Designing a minibinder against MraZ

The starting design was a 79-residue minibinder with three helices, set against the transcriptional regulator MraZ from Clostridium acetobutylicum.

Target sequence: MFIGEYNHALDTKNRIIIPSKFREELGDNFILTKGLDGCLYVYPLGEWKVLEEKLKKLPLTNHNARAFVRFFFSGANEVSLDKQGRVLVPQNLIEYASINKEIISIGVSTRIEIWSKEKWVEYNESSVDMNAIAEKMSELGI

Starting binder sequence: MTKDEELVDFFLELREKKLQEALAVKATSSPEEGRKAGEKAVNFAQDLIFIYNVNTDAPQELHLRLFQMLDYIQEELAK

Co-folded model of the target and the binder:
């Protein structure tokens, strides 16, 4: 389980340190891809396979469903940590996430999210809807 | 009504509320602020779709209802 918030920076060679507390569960090889809301998602290979199976079940005759699935797969890269616990972030993902220098890494149970610091502050200020969603799902036993 | 159906209905209500907020911004603010508000509404709907997808084993027709709401949102924002 990934939890917590960590501050880091993109280095001059487009590498990001993965927080040491995340590395054991993440494994040596993992998936880095586009995330919703302009961040990046990082999945252990096992959790990526679970997501992949969920995405394949979507109604792919619908054009929005195809675009939604294409979004996650088009940016997906199997990547690895170097000896210093860093991962090279592809340029297209840096541009997608608008990362200049400062980043925030967060644990979100089954995945890690990587945000530009600026976007994280902006996004975090709109969390009220997520509370209502979580409450409703709890009421339904989901 | 199943739990999966109730959650879709709740998500559609939240989507509608978010869309109306965006339309209000478009009606009262600069074009750039209106565009950003529209993007937030679309992004919110995509978040709901993702949450639904990963937390349920619902039939495809319920997932389809959520994806069809993106067409609706885009049409309303284009008016």
């Amino acid at each position: 389980m990934f939890i917590g918030e960590y501050n880091h920076a993109l280095d001059t060679k487009n590498r990001i340190i993965i927080p040491s507390k995340f590395r054991e569960e993440l494994g040596d090889n993992f998936i880095l891809t586009k995330g919703l809301d302009g961040c990046l998602y990082v999945y252990p290979l096992g959790e990526w396979k679970v997501l992949e199976e969920k995405l394949k079940k979507l109604p792919l005759t619908n054009h929005n469903a195809r675009a939604f699935v294409r979004f996650f797969f088009s940016g997906a890269n199997e990547v690895s940590l170097d000896k210093q616990g860093r991962v090279l972030v592809p340029q297209n993902l840096i541009e997608y996430a608008s990362i200049n220098k400062e980043i925030i890494s967060i644990g979100v149970s089954t995945r890690i999210e990587i945000w530009s610091k600026e976007k994280w502050v902006e996004y975090n200020e709109s969390s009220v809807d997520m509370n209502a969603i979580a409450e409703k799902m709890s009421e339904l036993g989901i | 009504m199943t739990k999966d159906e109730e959650l879709v209905d709740f998500f559609l209500e939240l989507r509608e509320k978010k869309l109306q907020e965006a339309l209000a911004v478009k009606a009262t603010s600069s074009p750039e602020e209106g565009r950003k508000a529209g993007e937030k509404a679309v992004n919110f709907a995509q978040d709901l779709i993702f949450i639904y997808n990963v937390n349920t084993d619902a039939p495809q027709e319920l997932h389809l209802r959520l994806f069809q709401m993106l067409d609706y949102i885009q049409e309303e924002l284009a008016k």

The binder's first helix lay along the target's C-terminal stretch, its second reached a hydrophobic patch, and its third covered a neighboring loop and helix. All structures and outcomes here were computed, and no affinity was measured. Each trial mutated the binder and was compared with the running best, initially this starting design.

Trial 1. Asp47Asn changed a second-helix residue that sat near the target's Asp37, another negative charge. The mutation was predicted to be helpful and was carried forward. Asn47 hydrogen-bonded to Asp37 and packed against the target's Leu36, while the binder's Asp71 and Gln74 gained hydrogen bonds to the target's Asn62 and Asn64, respectively. A similarly sized neutral amide probably relieved the repulsion while supplying a hydrogen-bond donor.

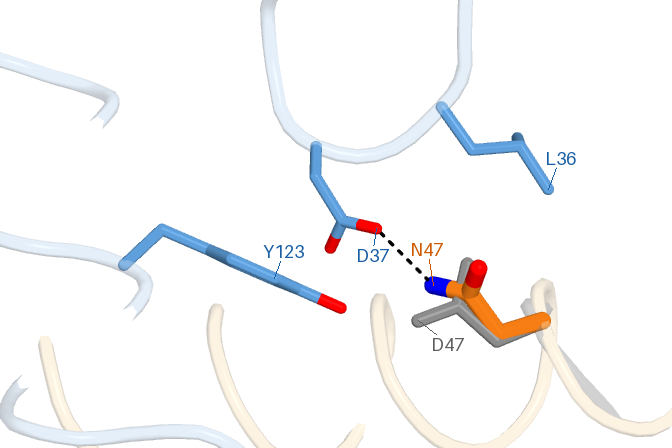
Asp47Asn near the target's Leu36, Asp37 and Tyr123, with the old side chain in gray, the new one in orange and target residues in blue. Only one of the repeated predictions is pictured each time, with dashes for its possible hydrogen bonds; a bond that most other predictions lack is treated as absent in the text.

Trial 2. Thr56Asp altered the loop after the second helix, where threonine touched the target's Ile142 and made a backbone hydrogen bond to its Lys54. The result was a large predicted loss. Aspartate found no lasting partner, and the binder's Asn53 lost hold of the target's Lys54 and Leu58. A charge beside a hydrophobic side chain may have unsettled this stretch, despite some new packing elsewhere.

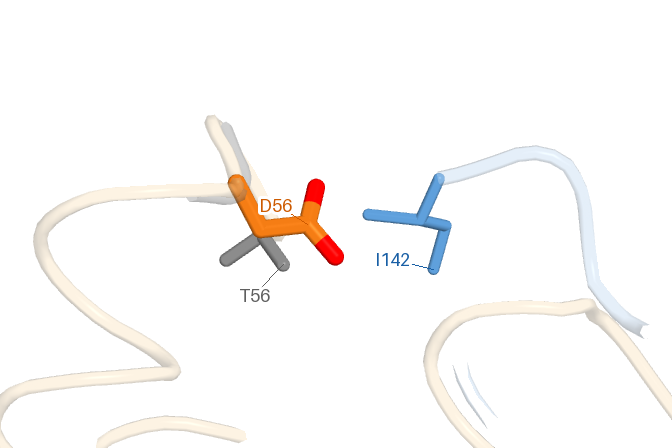
Thr56Asp beside the target's Ile142.

Trial 3. Leu7Ile swapped isomers in the first helix, where leucine nestled against the target's Met137, Leu140 and Ile142. The calculation strongly disfavored it. Isoleucine kept those neighbors and added the target's Lys136, but the salt bridge from the binder's Asp57 to the target's Lys54 disappeared. The local contacts do not explain so large a loss, though branching nearer the backbone could have shifted the helix.

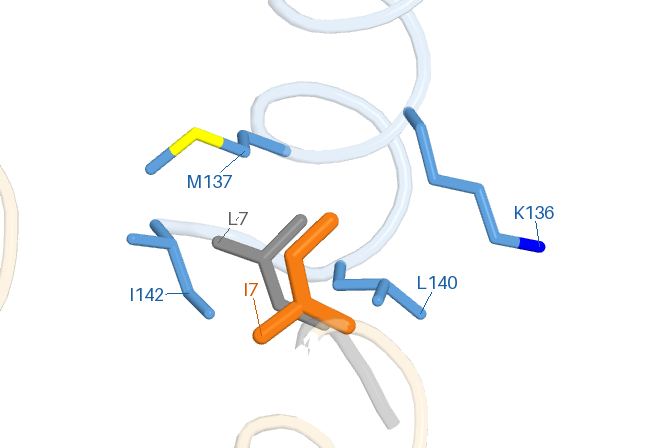
Leu7Ile among the target's Lys136, Met137, Leu140 and Ile142.

Trial 4. Asn43His + Asn47Asp + Leu70Thr spanned the second and third helices. On the target, Asn43 had grazed Asp37, Asn47 had bonded to Asp37 and touched Leu36, and Leu70 had rested on Asn64. The combination was predicted to be very harmful, and no reliable binding arrangement emerged. Restoring the negative charge at 47 probably contributed, given trial 1, but the other mutations may have mattered too.

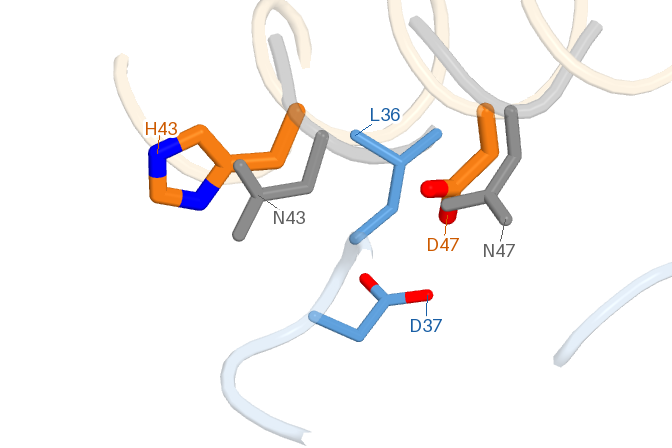
Asn47Asp and Asn43His near the target's Leu36 and Asp37.

Trial 5. Phe10Lys replaced a first-helix ring lying against the target's Ala132 and Lys136. This was predicted to diminish binding sharply, and the binder could not be placed with confidence. Lysine presumably lacked the ring's broad packing surface and brought a positive charge close to Lys136.

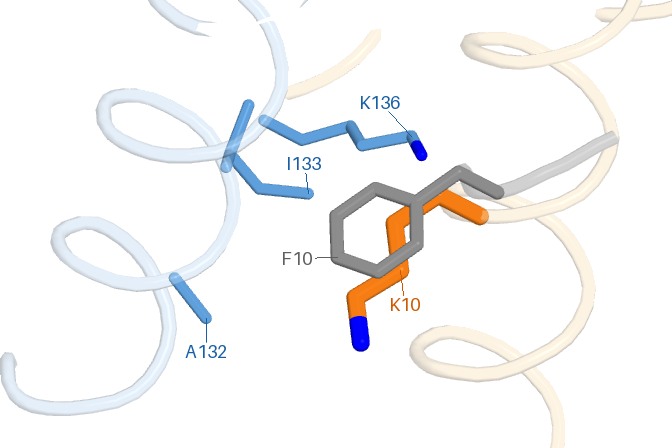
Phe10Lys beside the target's Ala132, Ile133 and Lys136.

Trial 6. Lys3Trp + Asp71Thr changed opposite ends of the binder. Lys3 had touched the target's Leu140 and Ile142, and Asp71 had hydrogen-bonded to its Asn62, His63 and Asn64. The pair was disfavored by the calculation. Tryptophan kept lysine's partners, but the binder's Leu7 and Thr56 lost the target's Ile142, and Thr71 bonded only to Asn64. Crowding by the large ring, a thinner hydrogen-bond network, or both could account for this.

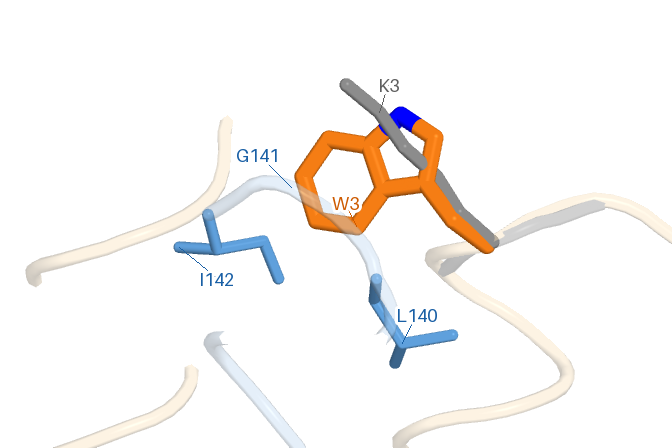
Lys3Trp by the target's Leu140, Gly141 and Ile142.

Trial 7. Phe10Tyr + Gln60Glu modified the ring on the target's Ala132 and Lys136, along with a third-helix glutamine that touched the target's Pro59 and bonded to the backbone of its Lys57 and Leu58. The pair was predicted to be harmless but offered no gain, so it was not kept. Tyr10 packed against Ile133 and Lys136, suggesting that another aromatic ring could serve where lysine had not. Glu60, lacking a side-chain donor, retained only the Pro59 contact.

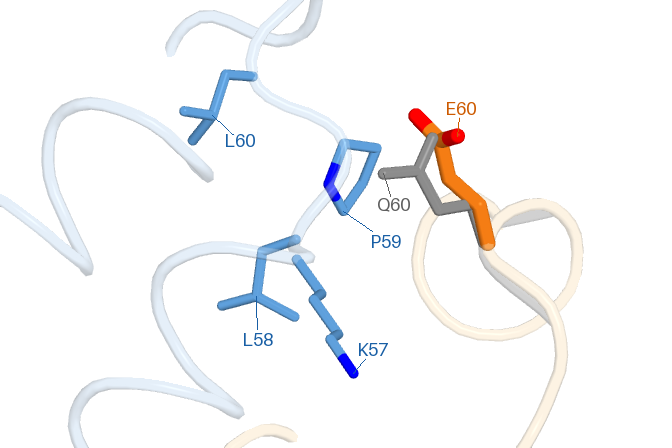
Gln60Glu beside the target's Lys57, Leu58, Pro59 and Leu60.

Trial 8. Gln46Asn + Asn53Leu both fell in the second helix. Gln46 had only brushed the target's Leu36 and Phe68, while Asn53 touched its Lys54 and Leu58 and bonded to the Lys54 backbone. A large predicted gain made this the running best. Asn46 remained peripheral, whereas Leu53 packed against the target's Lys54, Leu55 and Leu58, with its own backbone bonding to Lys54. A better hydrophobic fit is a plausible reason, although neither mutation was tested alone.

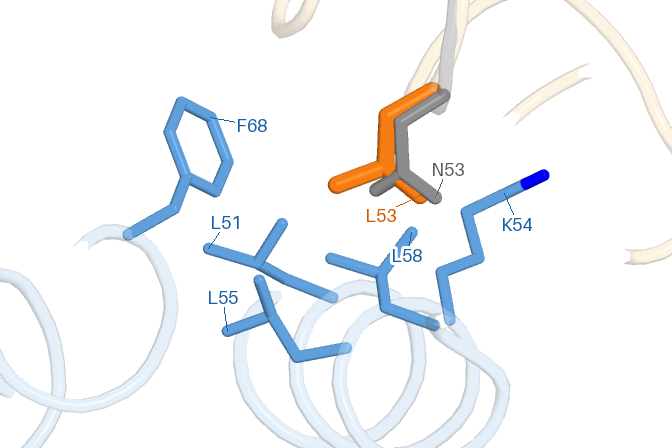
Asn53Leu among the target's Leu51, Lys54, Leu55, Leu58 and Phe68.

Trial 9. Arg15Gln + Ile51Arg + Ile73Thr put a mutation in each helix. Only Ile51 had been in regular contact with the target, at Met130, Ile133 and Met137. The set was predicted to boost binding, and all three were carried forward. Arg51 still lay against Ile133 and Met137, perhaps through its long aliphatic stem, but lost Met130. Gln15 and Thr73 found no steady partners, and the contacts leave the gain unexplained.

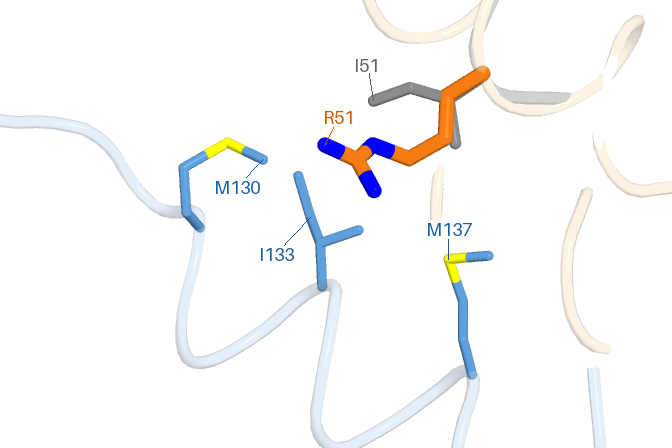
Ile51Arg near the target's Met130, Ile133 and Met137.

Trial 10. Leu53Asp revisited the second-helix leucine that sat against the target's Lys54, Leu55 and Leu58. The calculation disfavored the change. Aspartate still touched Lys54 and Leu58, but lost Leu55 and the backbone hydrogen bond, and formed no salt bridge with the lysine. This site appeared to prefer a nonpolar side chain, consistent with trial 8.

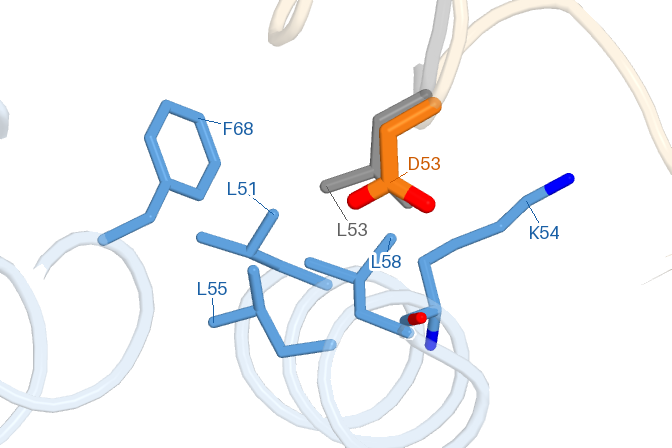
Leu53Asp among the target's Leu51, Lys54, Leu55, Leu58 and Phe68.

Trial 11. Phe44Ala + Phe50Trp + Phe67Ile replaced three rings. In the second helix, Phe44 had touched the target's Asp129, and Phe50 its Leu36, Tyr41, Leu51, Phe68 and Phe72. In the third, Phe67 had covered the target's Leu58, Pro59, Asn64, Ala65 and Phe68. The predicted loss was severe, with no dependable model of the complex. Tryptophan may have overfilled its pocket while the smaller residues left gaps, but their effects could not be separated.

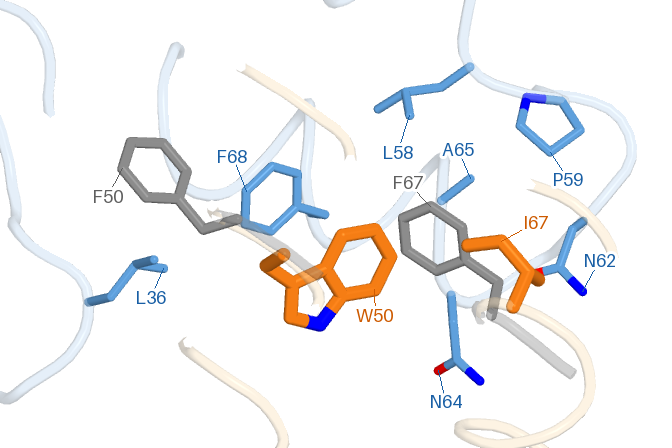
Phe50Trp and Phe67Ile with the target's Leu36, Leu58, Pro59, Asn62, Asn64, Ala65 and Phe68.

Trial 12. Phe10Tyr + Phe50Leu + Phe67Pro changed the ring on the target's Ala132, Ile133 and Lys136, plus the two rings flanking its Phe68. Together they were predicted to diminish binding greatly. Leu50 no longer reached the target's Leu51 or Phe68, and Pro67 touched only its Ala65. Proline may also have distorted the third helix. Tyr10 packed as it had in trial 7, making the other two mutations the likelier causes.

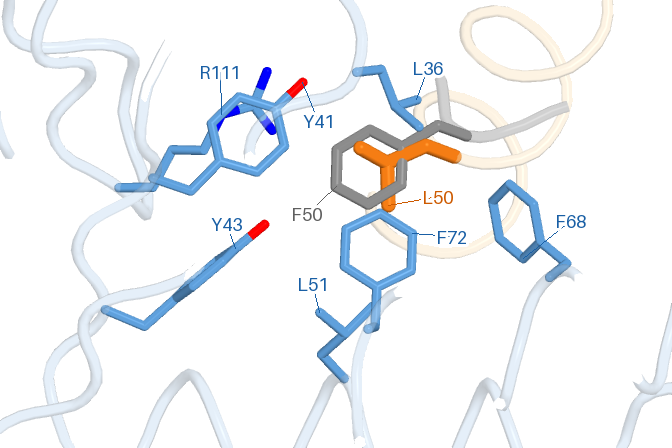
Phe50Leu among the target's Leu36, Tyr41, Tyr43, Leu51, Phe68, Phe72 and Arg111.

Trial 13. Asn47Ser + Phe67Met replaced the amide bonded to the target's Asp37 and the ring spanning its Leu58 to Phe68 region. This was strongly disfavored by the calculation. Serine lost the hydrogen bond and only skimmed the target's Leu36. Methionine picked up the target's Asn62 but gave up Pro59 and Phe68. A shorter reach at 47, the missing ring at 67, or both probably drove the loss.

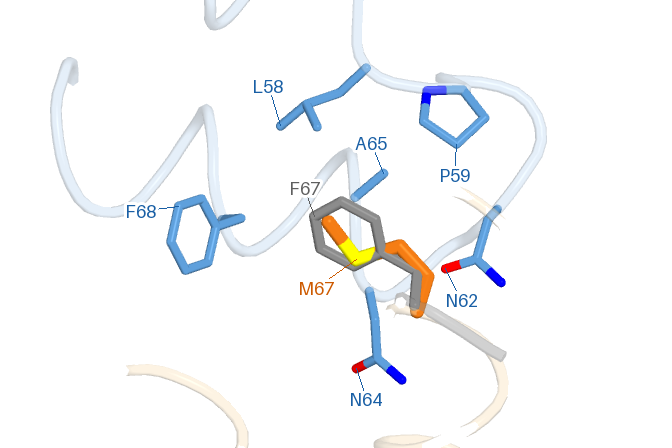
Phe67Met with the target's Leu58, Pro59, Asn62, Asn64, Ala65 and Phe68.

Trial 14. Glu6Gln removed the charge from a first-helix residue leaning on the target's Leu140. Predicted binding was essentially unchanged, and the running best stood. Glutamine made the same contact, which suggested that the charge mattered little here.

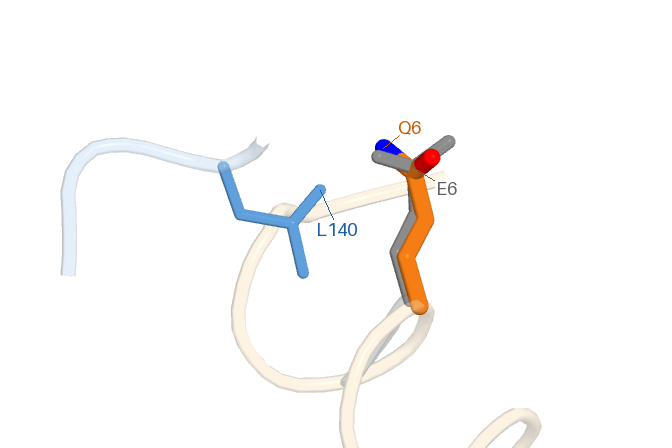
Glu6Gln beside the target's Leu140.

Trial 15. Gln60Glu returned on its own, replacing the glutamine that touched the target's Leu58 and Pro59 and bonded to the backbone of its Lys57 and Leu58. It was predicted to be neutral and was not adopted. As in trial 7, only the Pro59 contact survived. Those hydrogen bonds apparently added little, perhaps because water could substitute for them.

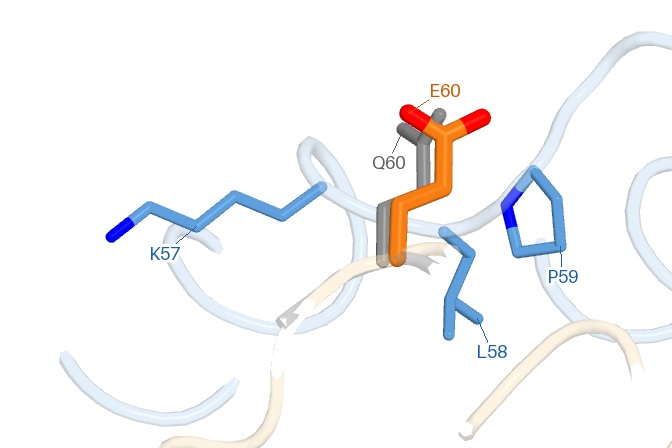
Gln60Glu beside the target's Lys57, Leu58 and Pro59.

Trial 16. Asp4Ser + Phe11Glu altered the first helix, where Asp4 grazed the target's Ile142 and Phe11 packed against its Ile133. The pair was predicted to be very harmful. Ser4 made no lasting contact, Glu11 scarcely reached Ile133, and the binder's Asn55 lost the target's Met137. Trading a hydrophobic ring for a charge seems the likelier cause, though it was not isolated.

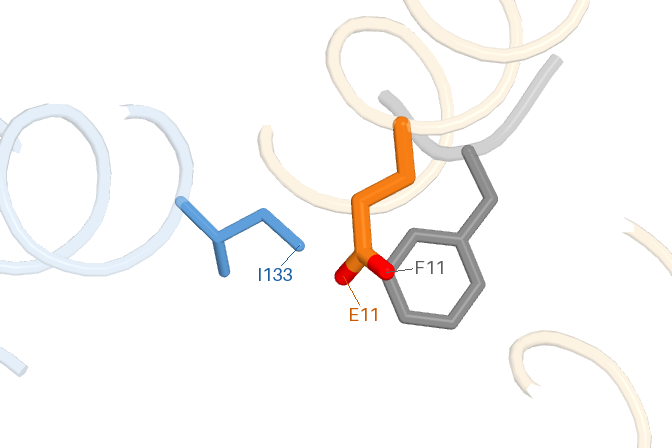
Phe11Glu beside the target's Ile133.

The best design overall came from trial 9 and carried Arg15Gln + Gln46Asn + Asp47Asn + Ile51Arg + Asn53Leu + Ile73Thr. Its interface was modelled with confidence, and it was predicted to bind far better than the starting design.

Final binder sequence: MTKDEELVDFFLELQEKKLQEALAVKATSSPEEGRKAGEKAVNFANNLIFRYLVNTDAPQELHLRLFQMLDYTQEELAK

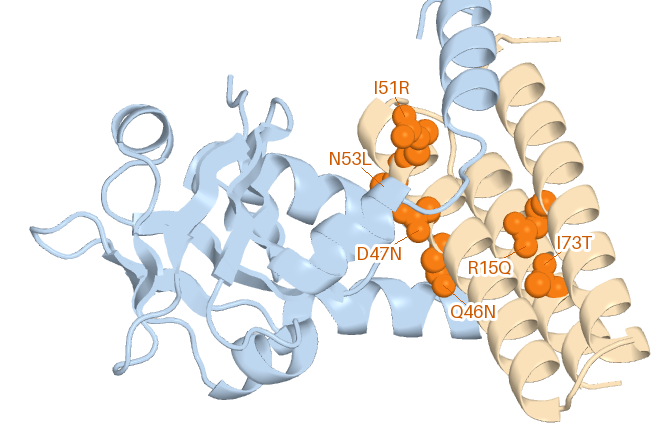
The final complex, with the target in pale blue, the binder in pale orange and side chains that differ from the start as orange spheres.

For this target, the predictions favor hydrophobic packing in two regions. Around the target's Leu58, Phe68 and Phe72, they favor leucine at binder position 53 and phenylalanine at 50 and 67, although those rings were only replaced alongside other mutations. Along the target's Ile133 to Ile142, they favor leucine over isoleucine at binder position 7, an aromatic ring at 10 and probably at 11, and threonine over aspartate at 56.

Among the polar contacts, the predictions favor asparagine at binder position 47, facing the target's Asp37, and possibly aspartate at 71, by the target's Asn62 and Asn64. Binder positions 6 and 60 accept either glutamate or glutamine. The changes to avoid are a negative charge at 47, 53 or 56, lysine at 10, and probably any swap that shrinks or enlarges the central phenylalanines.